# Editing a nanobody against an Imm33 domain protein

The target is a bacterial immunity protein containing an Imm33 domain.

Target sequence: MKKNFAIPLEKIKPVAEGYGGCFATDVIMVDGEPVGYMYREEADFEEDSGWRFLAGIESQNYLDDANNTGIYDINEVANYDPNIIPMLDSPVGSAFEWDEETESFVAVDEEDDEEE

Starting nanobody, numbered sequentially along the chain: DVQLVESGGGLVQAGGSLRLSCAASGFTFSKYNMYWGRQAPGKGREWVSGISGGSRGTAYASSVKGRFTISRDNAKNTLYLQMNNLKPEDTALYYCVKPKRSSLRGTYLDLDDAYWGQGTQVTVSS

Predicted structure:
């Protein structure tokens, strides 16, 4: 099924070239919402950077459906949310979530995994 | 204690509109993504919509996209769902849903491991 991307390919600008491929959810790429959570894991394929991008509000059922996630060049995702760019050189194992108070991505700490 | 109190449900004809509210207390509301879920008669719980803590992002189930709008007012600790162009298949008990954690650290919203309110009934007649 062909996706109707929120930013047409012809409007994608070179803002973060050379970082490789990544996964991103359709909440970002189809619905046009900003990135809310990003993490870097071991690469699954040759050009894979290991980066995975979520809007951060997806349900488990949404994410379990592979049709709701696609493979993209990181430059494409950076066109949707340029705030990811400063984090892209971070090593495998890094994770960041959007912090509304600082208006920036902040590293996710293990202690932040507590129920309030 | 986490408390989630939904209101605004009712009986409405197909094509009509309703606005649901959820009053939240017992936690720092603005730190948490918040969600609406629903349960139709004889069916399991279904995710409907979500919104980030600062309203930066929103998401919708495909069945409601374009018809429902989620919003929140962090000063009032209140979550909203504007439901337009209602259909009989929207008939359900609608719930305000709070995840257990404020951080997404490798986890997703798990509908079975979240706080759910008591619900507000929405009934759409044909």
């Amino acid at each position: 099924m062909k996706k109707n991307f929120a930013i047409p390919l012809e409007k994608i600008k070179p803002v973060a070239e050379g970082y490789g491929g990544c996964f991103a959810t359709d909440v970002i790429m189809v619905d046009g919402e900003p990135v809310g959570y990003m993490y870097r894991e071991e690469a699954d394929f040759e050009e894979d950077s290991g980066w995975r991008f979520l809007a951060g509000i997806e349900s488990q059922n949404y994410l379990d459906d592979a049709n709701n996630t696609g493979i993209y060049d990181i430059n494409e995702v950076a066109n949707y949310d340029p705030n990811i760019i400063p984090m892209l050189d971070s090593p495998v194992g890094s994770a960041f979530e959007w912090d509304e108070e600082t208006e920036s991505f902040v590293a996710v700490d293990e202690e932040d995994d507590e129920e309030e | 204690d986490v408390q989630l109190v939904e209101s605004g449900g009712g009986l409405v004809q197909a094509g009509g509109s309703l606005r649901l509210s959820c009053a939240a207390s017992g936690f720092t509301f603005s730190k948490y993504n918040m969600y609406w879920g629903r349960q139709a008669p004889g069916k399991g719980r279904e995710w409907v919509s979500g919104i980030s803590g600062g309203s930066r992002g929103t998401a919708y189930a495909s069945s409601v996209k374009g018809r429902f709008t989620i919003s929140r007012d962090n000063a009032k600790n209140t979550l909203y769902l504007q439901m337009n162009n209602l259909k009989p298949e929207d008939t359900a008990l609608y719930y305000c849903v709070k995840p257990k954690r404020s951080s997404l650290r490798g986890t997703y919203l798990d509908l079975d491991d979240a706080y759910w309110g008591q619900g507000t009934q929405v009934t759409v007649s044909s």

Every structure and binding effect described here is a computed prediction, and none has been measured.

## 1. G106→R in CDR3

For the G106→R variant, the predicted strength of binding stays about the same. The binder's glycine only grazes Y37, on a strand of the target. Arginine rests against that tyrosine and hydrogen-bonds to it through its own backbone, while the binder's K31 gains a salt bridge with target E116. The added contacts bring no clear benefit, and the starting design remains the running best.

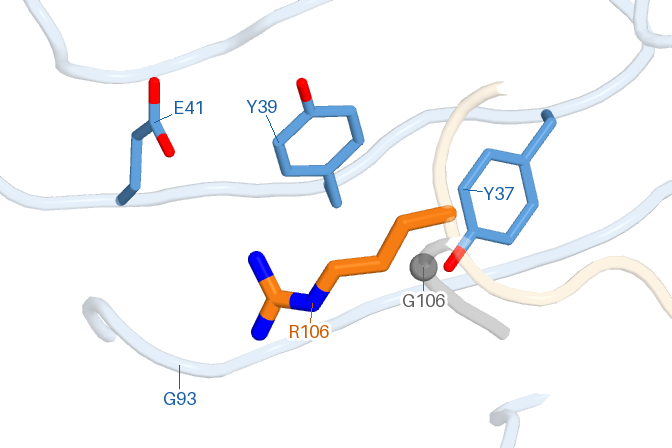
G106→R near target Y37, Y39, E41 and G93, with the old side chain in gray, the new one in orange and target residues in blue. The close-ups each come from a single predicted structure, whose polar contacts are dashed; the text goes by what most predictions agree on, which may be fewer bonds.

## 2. K31→G in CDR1

The model suggests that K31→G leaves affinity lower than before. The binder's lysine has no lasting contact in the running best, and the glycine variant cannot be placed reliably, so contacts do not explain the loss. Removing a positive charge near the target's acidic tail may matter, as may loosening the loop. K31 stays.

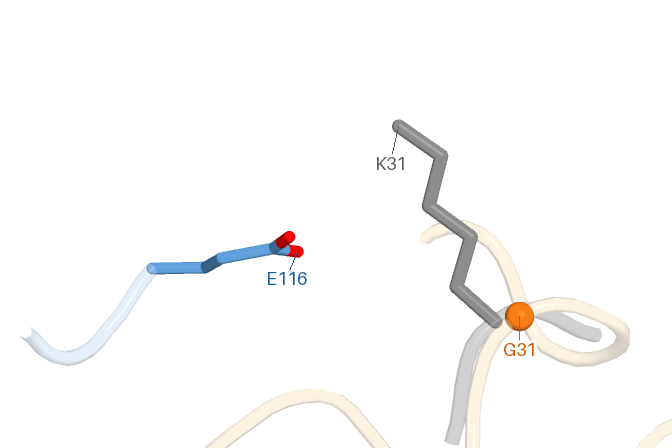
K31→G, shown with target E116.

## 3. T28→I in CDR1

The prediction for T28→I is impaired binding. The binder's threonine hydrogen-bonds to E116, the target's terminal residue. Isoleucine is similarly branched but has no hydroxyl, so it plausibly gives up that bond and offers only hydrocarbon to a charged partner. The variant's binding geometry is uncertain, and the edit is dropped.

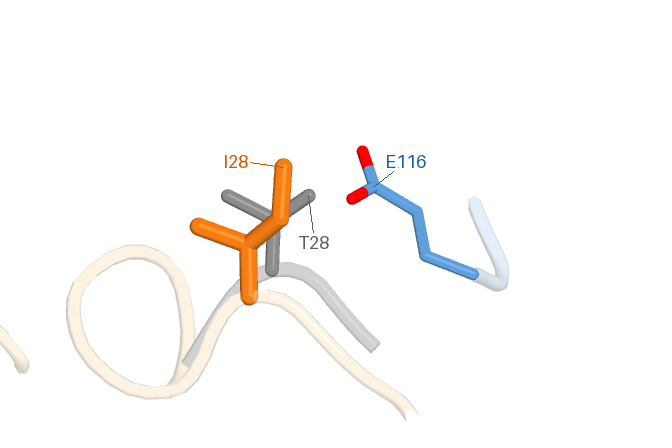
T28→I, shown with target E116.

## 4. R56→Y in CDR2

For the R56→Y variant, the computed affinity declines. The binder's arginine lies against target P34 and W98, hydrogen-bonds to the backbone of V35 and forms a salt bridge with D81. Tyrosine could offer a flat surface to the rings, but it has no positive charge for the aspartate, a likely reason for the decline. No dependable arrangement emerges for the variant, and R56 is retained.

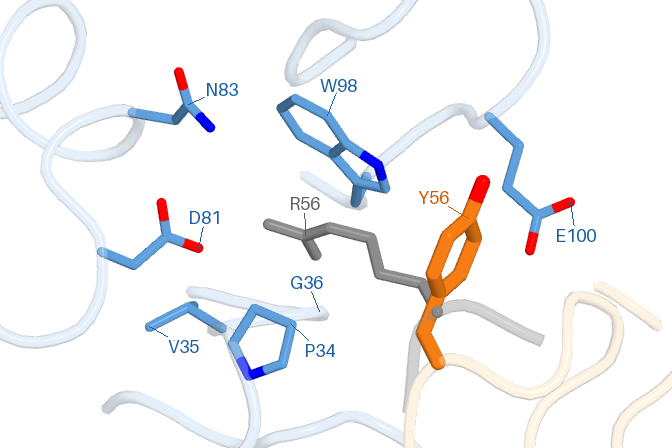
R56→Y among target P34, V35, D81, W98 and E100.

## 5. S102→D in CDR3

With S102→D, predicted binding goes down. The binder's serine makes only glancing contact with target E97, and the position of the aspartate variant is unresolved. An added negative charge probably suits this acidic neighborhood poorly, although no particular repulsion can be identified. The edit is not carried forward.

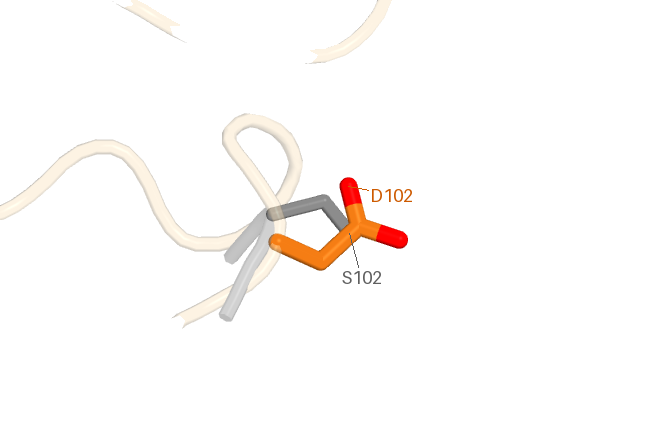
S102→D, with no target residue close enough to be drawn.

## 6. S103→A in CDR3

When S103→A is introduced, the modelled complex is weaker. The binder's serine brushes target E97, V108 and D112. Alanine removes only the hydroxyl, which suggests that a polar group is useful near these carboxylates or helps shape the loop. The variant yields no trustworthy structure to test either idea, and serine stays.

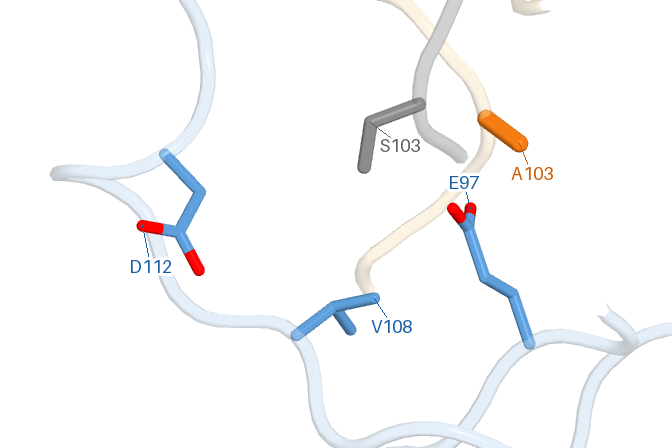
S103→A beside target E97, V108 and D112.

## 7. G106→F in CDR3

For the G106→F variant, the expected strength of binding shrinks. An aromatic ring might extend the glycine's faint contact with target Y37, but the variant settles into no convincing complex. Bulk alone is an unlikely cause, since arginine is tolerated here. A rigid, uncharged ring may be harder to accommodate than a flexible, positive chain. The starting design is still the running best.

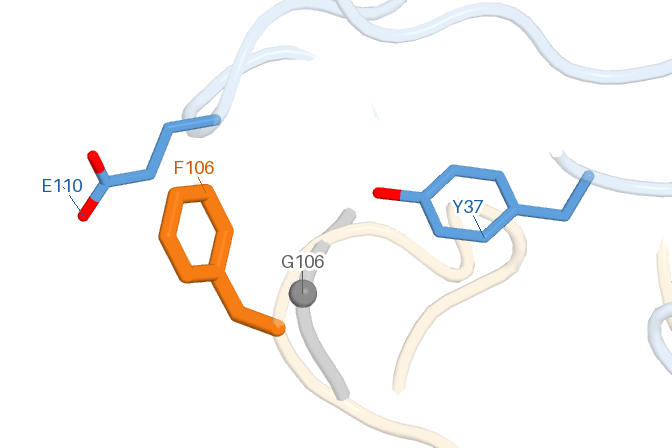
G106→F near target Y37 and E110.

## 8. G53→S in CDR2

The model suggests that G53→S leaves affinity higher than before. The binder's glycine has no persistent partner, and serine itself only just reaches E100, in a target loop. The new hydrogen bonds come from its neighbors, as binder S52 and the backbone of R56 both engage E100. Serine may therefore help by steadying CDR2 in a shape that holds the glutamate. This variant becomes the running best.

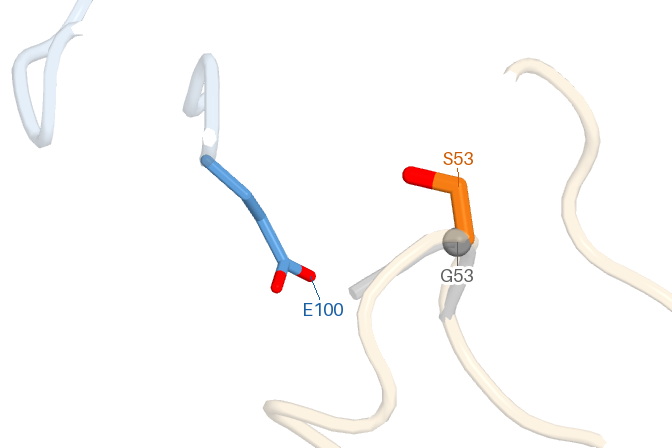
G53→S, shown with target E100.

## 9. Y35→F in CDR1

The prediction for Y35→F is essentially unaltered binding. Both rings sit against target I57, so the hydrophobic contact appears to matter more than the tyrosine's hydroxyl. Elsewhere, the binder's F27 loses touch with target E116, with no evident overall cost. The running best keeps Y35.

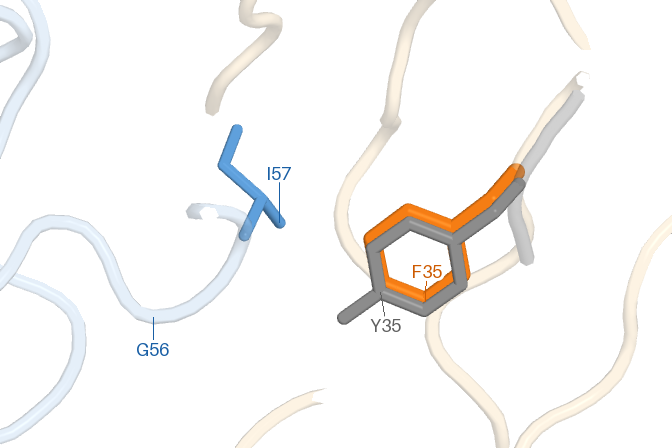
Y35→F beside target G56 and I57.

## 10. R105→K in CDR3

For the R105→K variant, the computed affinity improves. The binder's arginine lies along target V108 and E110 and forms a salt bridge with the latter. Lysine still touches both, also contacts D109, and replaces the salt bridge with hydrogen bonds to the backbone of D109 and E110. Its compact ammonium group may fit the main-chain carbonyls better than a broad guanidinium does. K105 joins S53 in the running best.

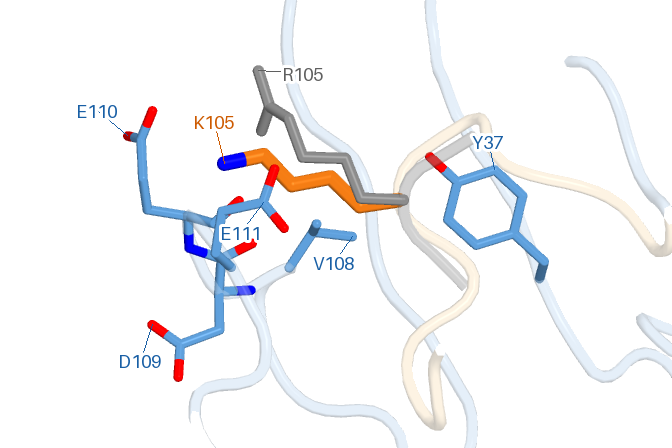
R105→K near target Y37, V108, D109, E110 and E111.

## 11. R56→Y in CDR2, alongside S53 and K105

With R56→Y in this background, predicted binding goes down sharply. The binder's arginine still engages target P34, V35, D81 and W98, and its backbone now bonds to E100 as well. The tyrosine variant again has no reliable placement. As in step 4, the lost charge and reach are plausible causes, and the larger penalty may reflect disruption of the E100 contacts too. R56 stays.

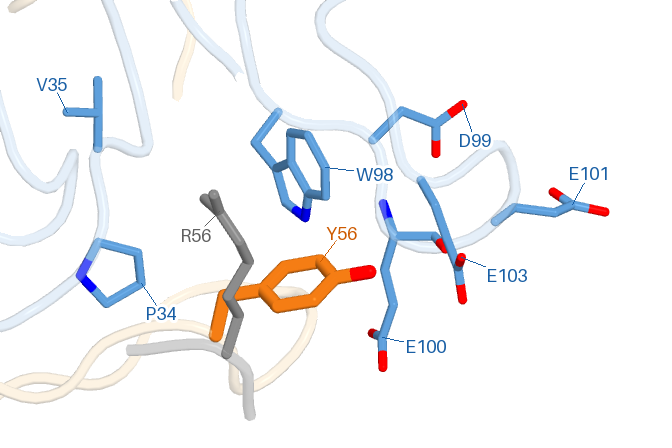
R56→Y among target P34, V35, W98, D99 and E100.

## 12. Y115→R in CDR3

When Y115→R is introduced, the modelled complex is weaker. The binder's tyrosine lightly touches target E116, whereas arginine finds no stable partner despite its complementary charge. The backbone hydrogen bond from binder L104 to target E97 also disappears. The tyrosine may help support CDR3 from the base of the loop, and it is kept.

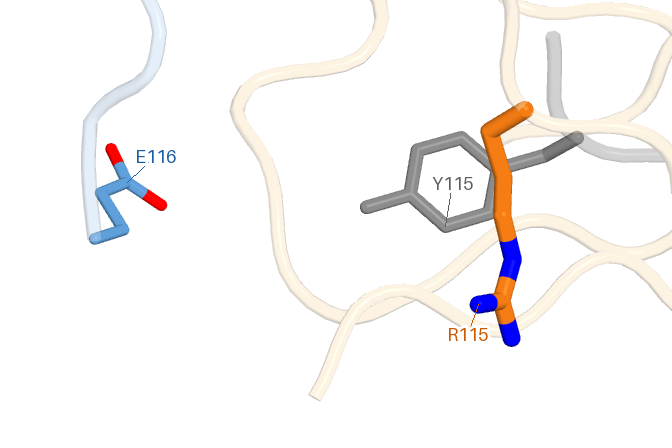
Y115→R, shown with target E116.

## 13. A59→M in CDR2

For the A59→M variant, the predicted strength of binding falls. The binder's alanine nestles against target V27 and I57, and methionine extends this contact to E58 and Y62. Binder Y35 gains a hydrogen bond to the backbone of target I57, and binder Y115 settles against target E116. In CDR3, however, S103 loses its hydrogen bond to target E97, and L104 parts from target G56. The longer side chain may shift the nanobody enough to cost more than it adds, so A59 remains.

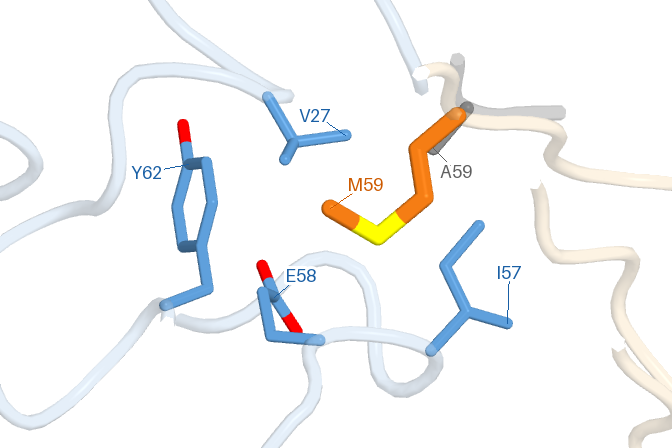
A59→M among target V27, I57, E58 and Y62.

## 14. S53→F in CDR2

The model suggests that S53→F leaves affinity far lower than before. Where the binder's serine skims target E100, phenylalanine presses against both D99 and E100. Farther away, binder S103 loses its hydrogen bond to target E97, and binder Y108 separates from target L54. A large nonpolar ring is a poor partner for carboxylates and may also displace the binder. Serine, the most favorable residue tried here, stays.

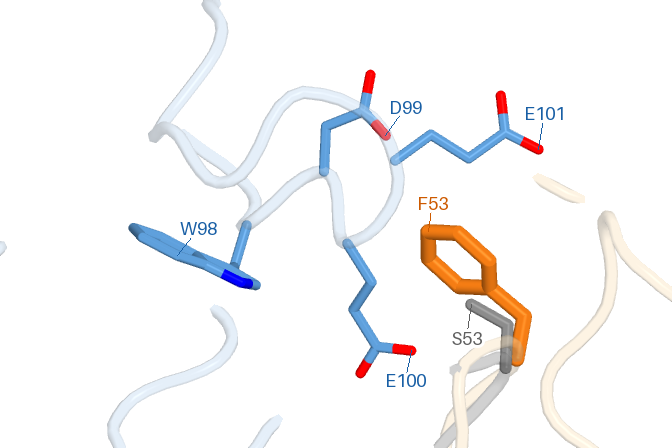
S53→F beside target W98, D99, E100 and E101.

## 15. Y108→G in CDR3

The prediction for Y108→G is greatly improved binding. The binder's tyrosine contacts target L54, Q60 and L63. Glycine gives up that side-chain contact and hydrogen-bonds to Q60 through its backbone, while the neighboring binder L109 gains a main-chain hydrogen bond with target E58. Binder L104, meanwhile, loses its contacts with target Y37 and G56 and its hydrogen bond to E97.

Removing the ring probably lets CDR3 rearrange and bring its backbone closer to the target, and glycine's flexibility may help. That fit appears to outweigh the lost contacts, and the variant becomes the running best.

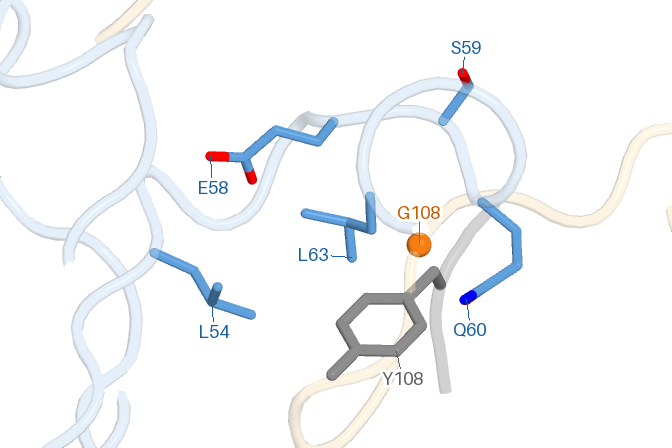
Y108→G near target L54, E58, S59, Q60 and L63.

## The resulting design

The best design overall combines G53→S, R105→K and Y108→G. It is predicted to bind far better than the starting nanobody, with a confidently modelled interface.

Final sequence: DVQLVESGGGLVQAGGSLRLSCAASGFTFSKYNMYWGRQAPGKGREWVSGISSGSRGTAYASSVKGRFTISRDNAKNTLYLQMNNLKPEDTALYYCVKPKRSSLKGTGLDLDDAYWGQGTQVTVSS

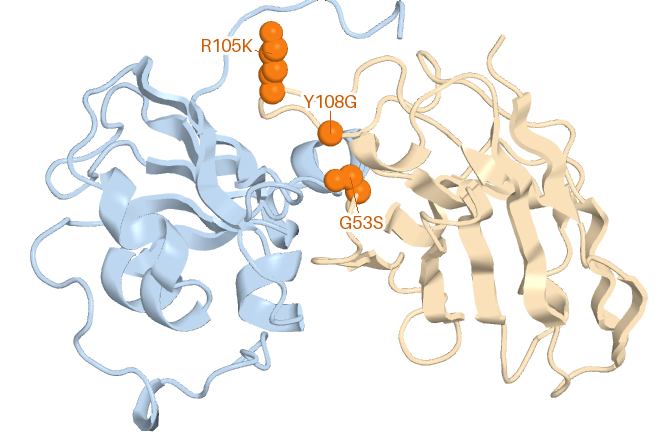
The whole final complex, with the target in pale blue, the binder in pale orange and the side chains that differ from the start as orange spheres.

## What this target wants from a binder

In CDR2, the predictions favor arginine at binder position 56, spanning target P34, V35, D81 and W98. They also favor serine at 53, within a loop that hydrogen-bonds to target E100. The hydrophobic patch at target V27 and I57 suits a small alanine at binder 59, and I57 accepts either tyrosine or phenylalanine at binder 35.

In CDR3, the largest predicted gain comes from glycine at 108, with the backbone there and at L109 bonding to target Q60 and E58. Lysine at 105 is preferred beside target V108 and D109, and the serines at 102 and 103 end up hydrogen-bonded to target D113 and E97. In CDR1, the predictions favor keeping T28 and K31 near the acidic tail, where K31 and Y32 engage target E116 in the final model.

The predictions argue against aromatic rings at binder positions 53, 56, 106 and 108, methionine at 59, aspartate at 102 and arginine at 115. Neither extra contact nor extra positive charge is enough on its own. This target appears to reward well-placed hydrogen bonds and side chains that leave room for the binder's backbone to approach.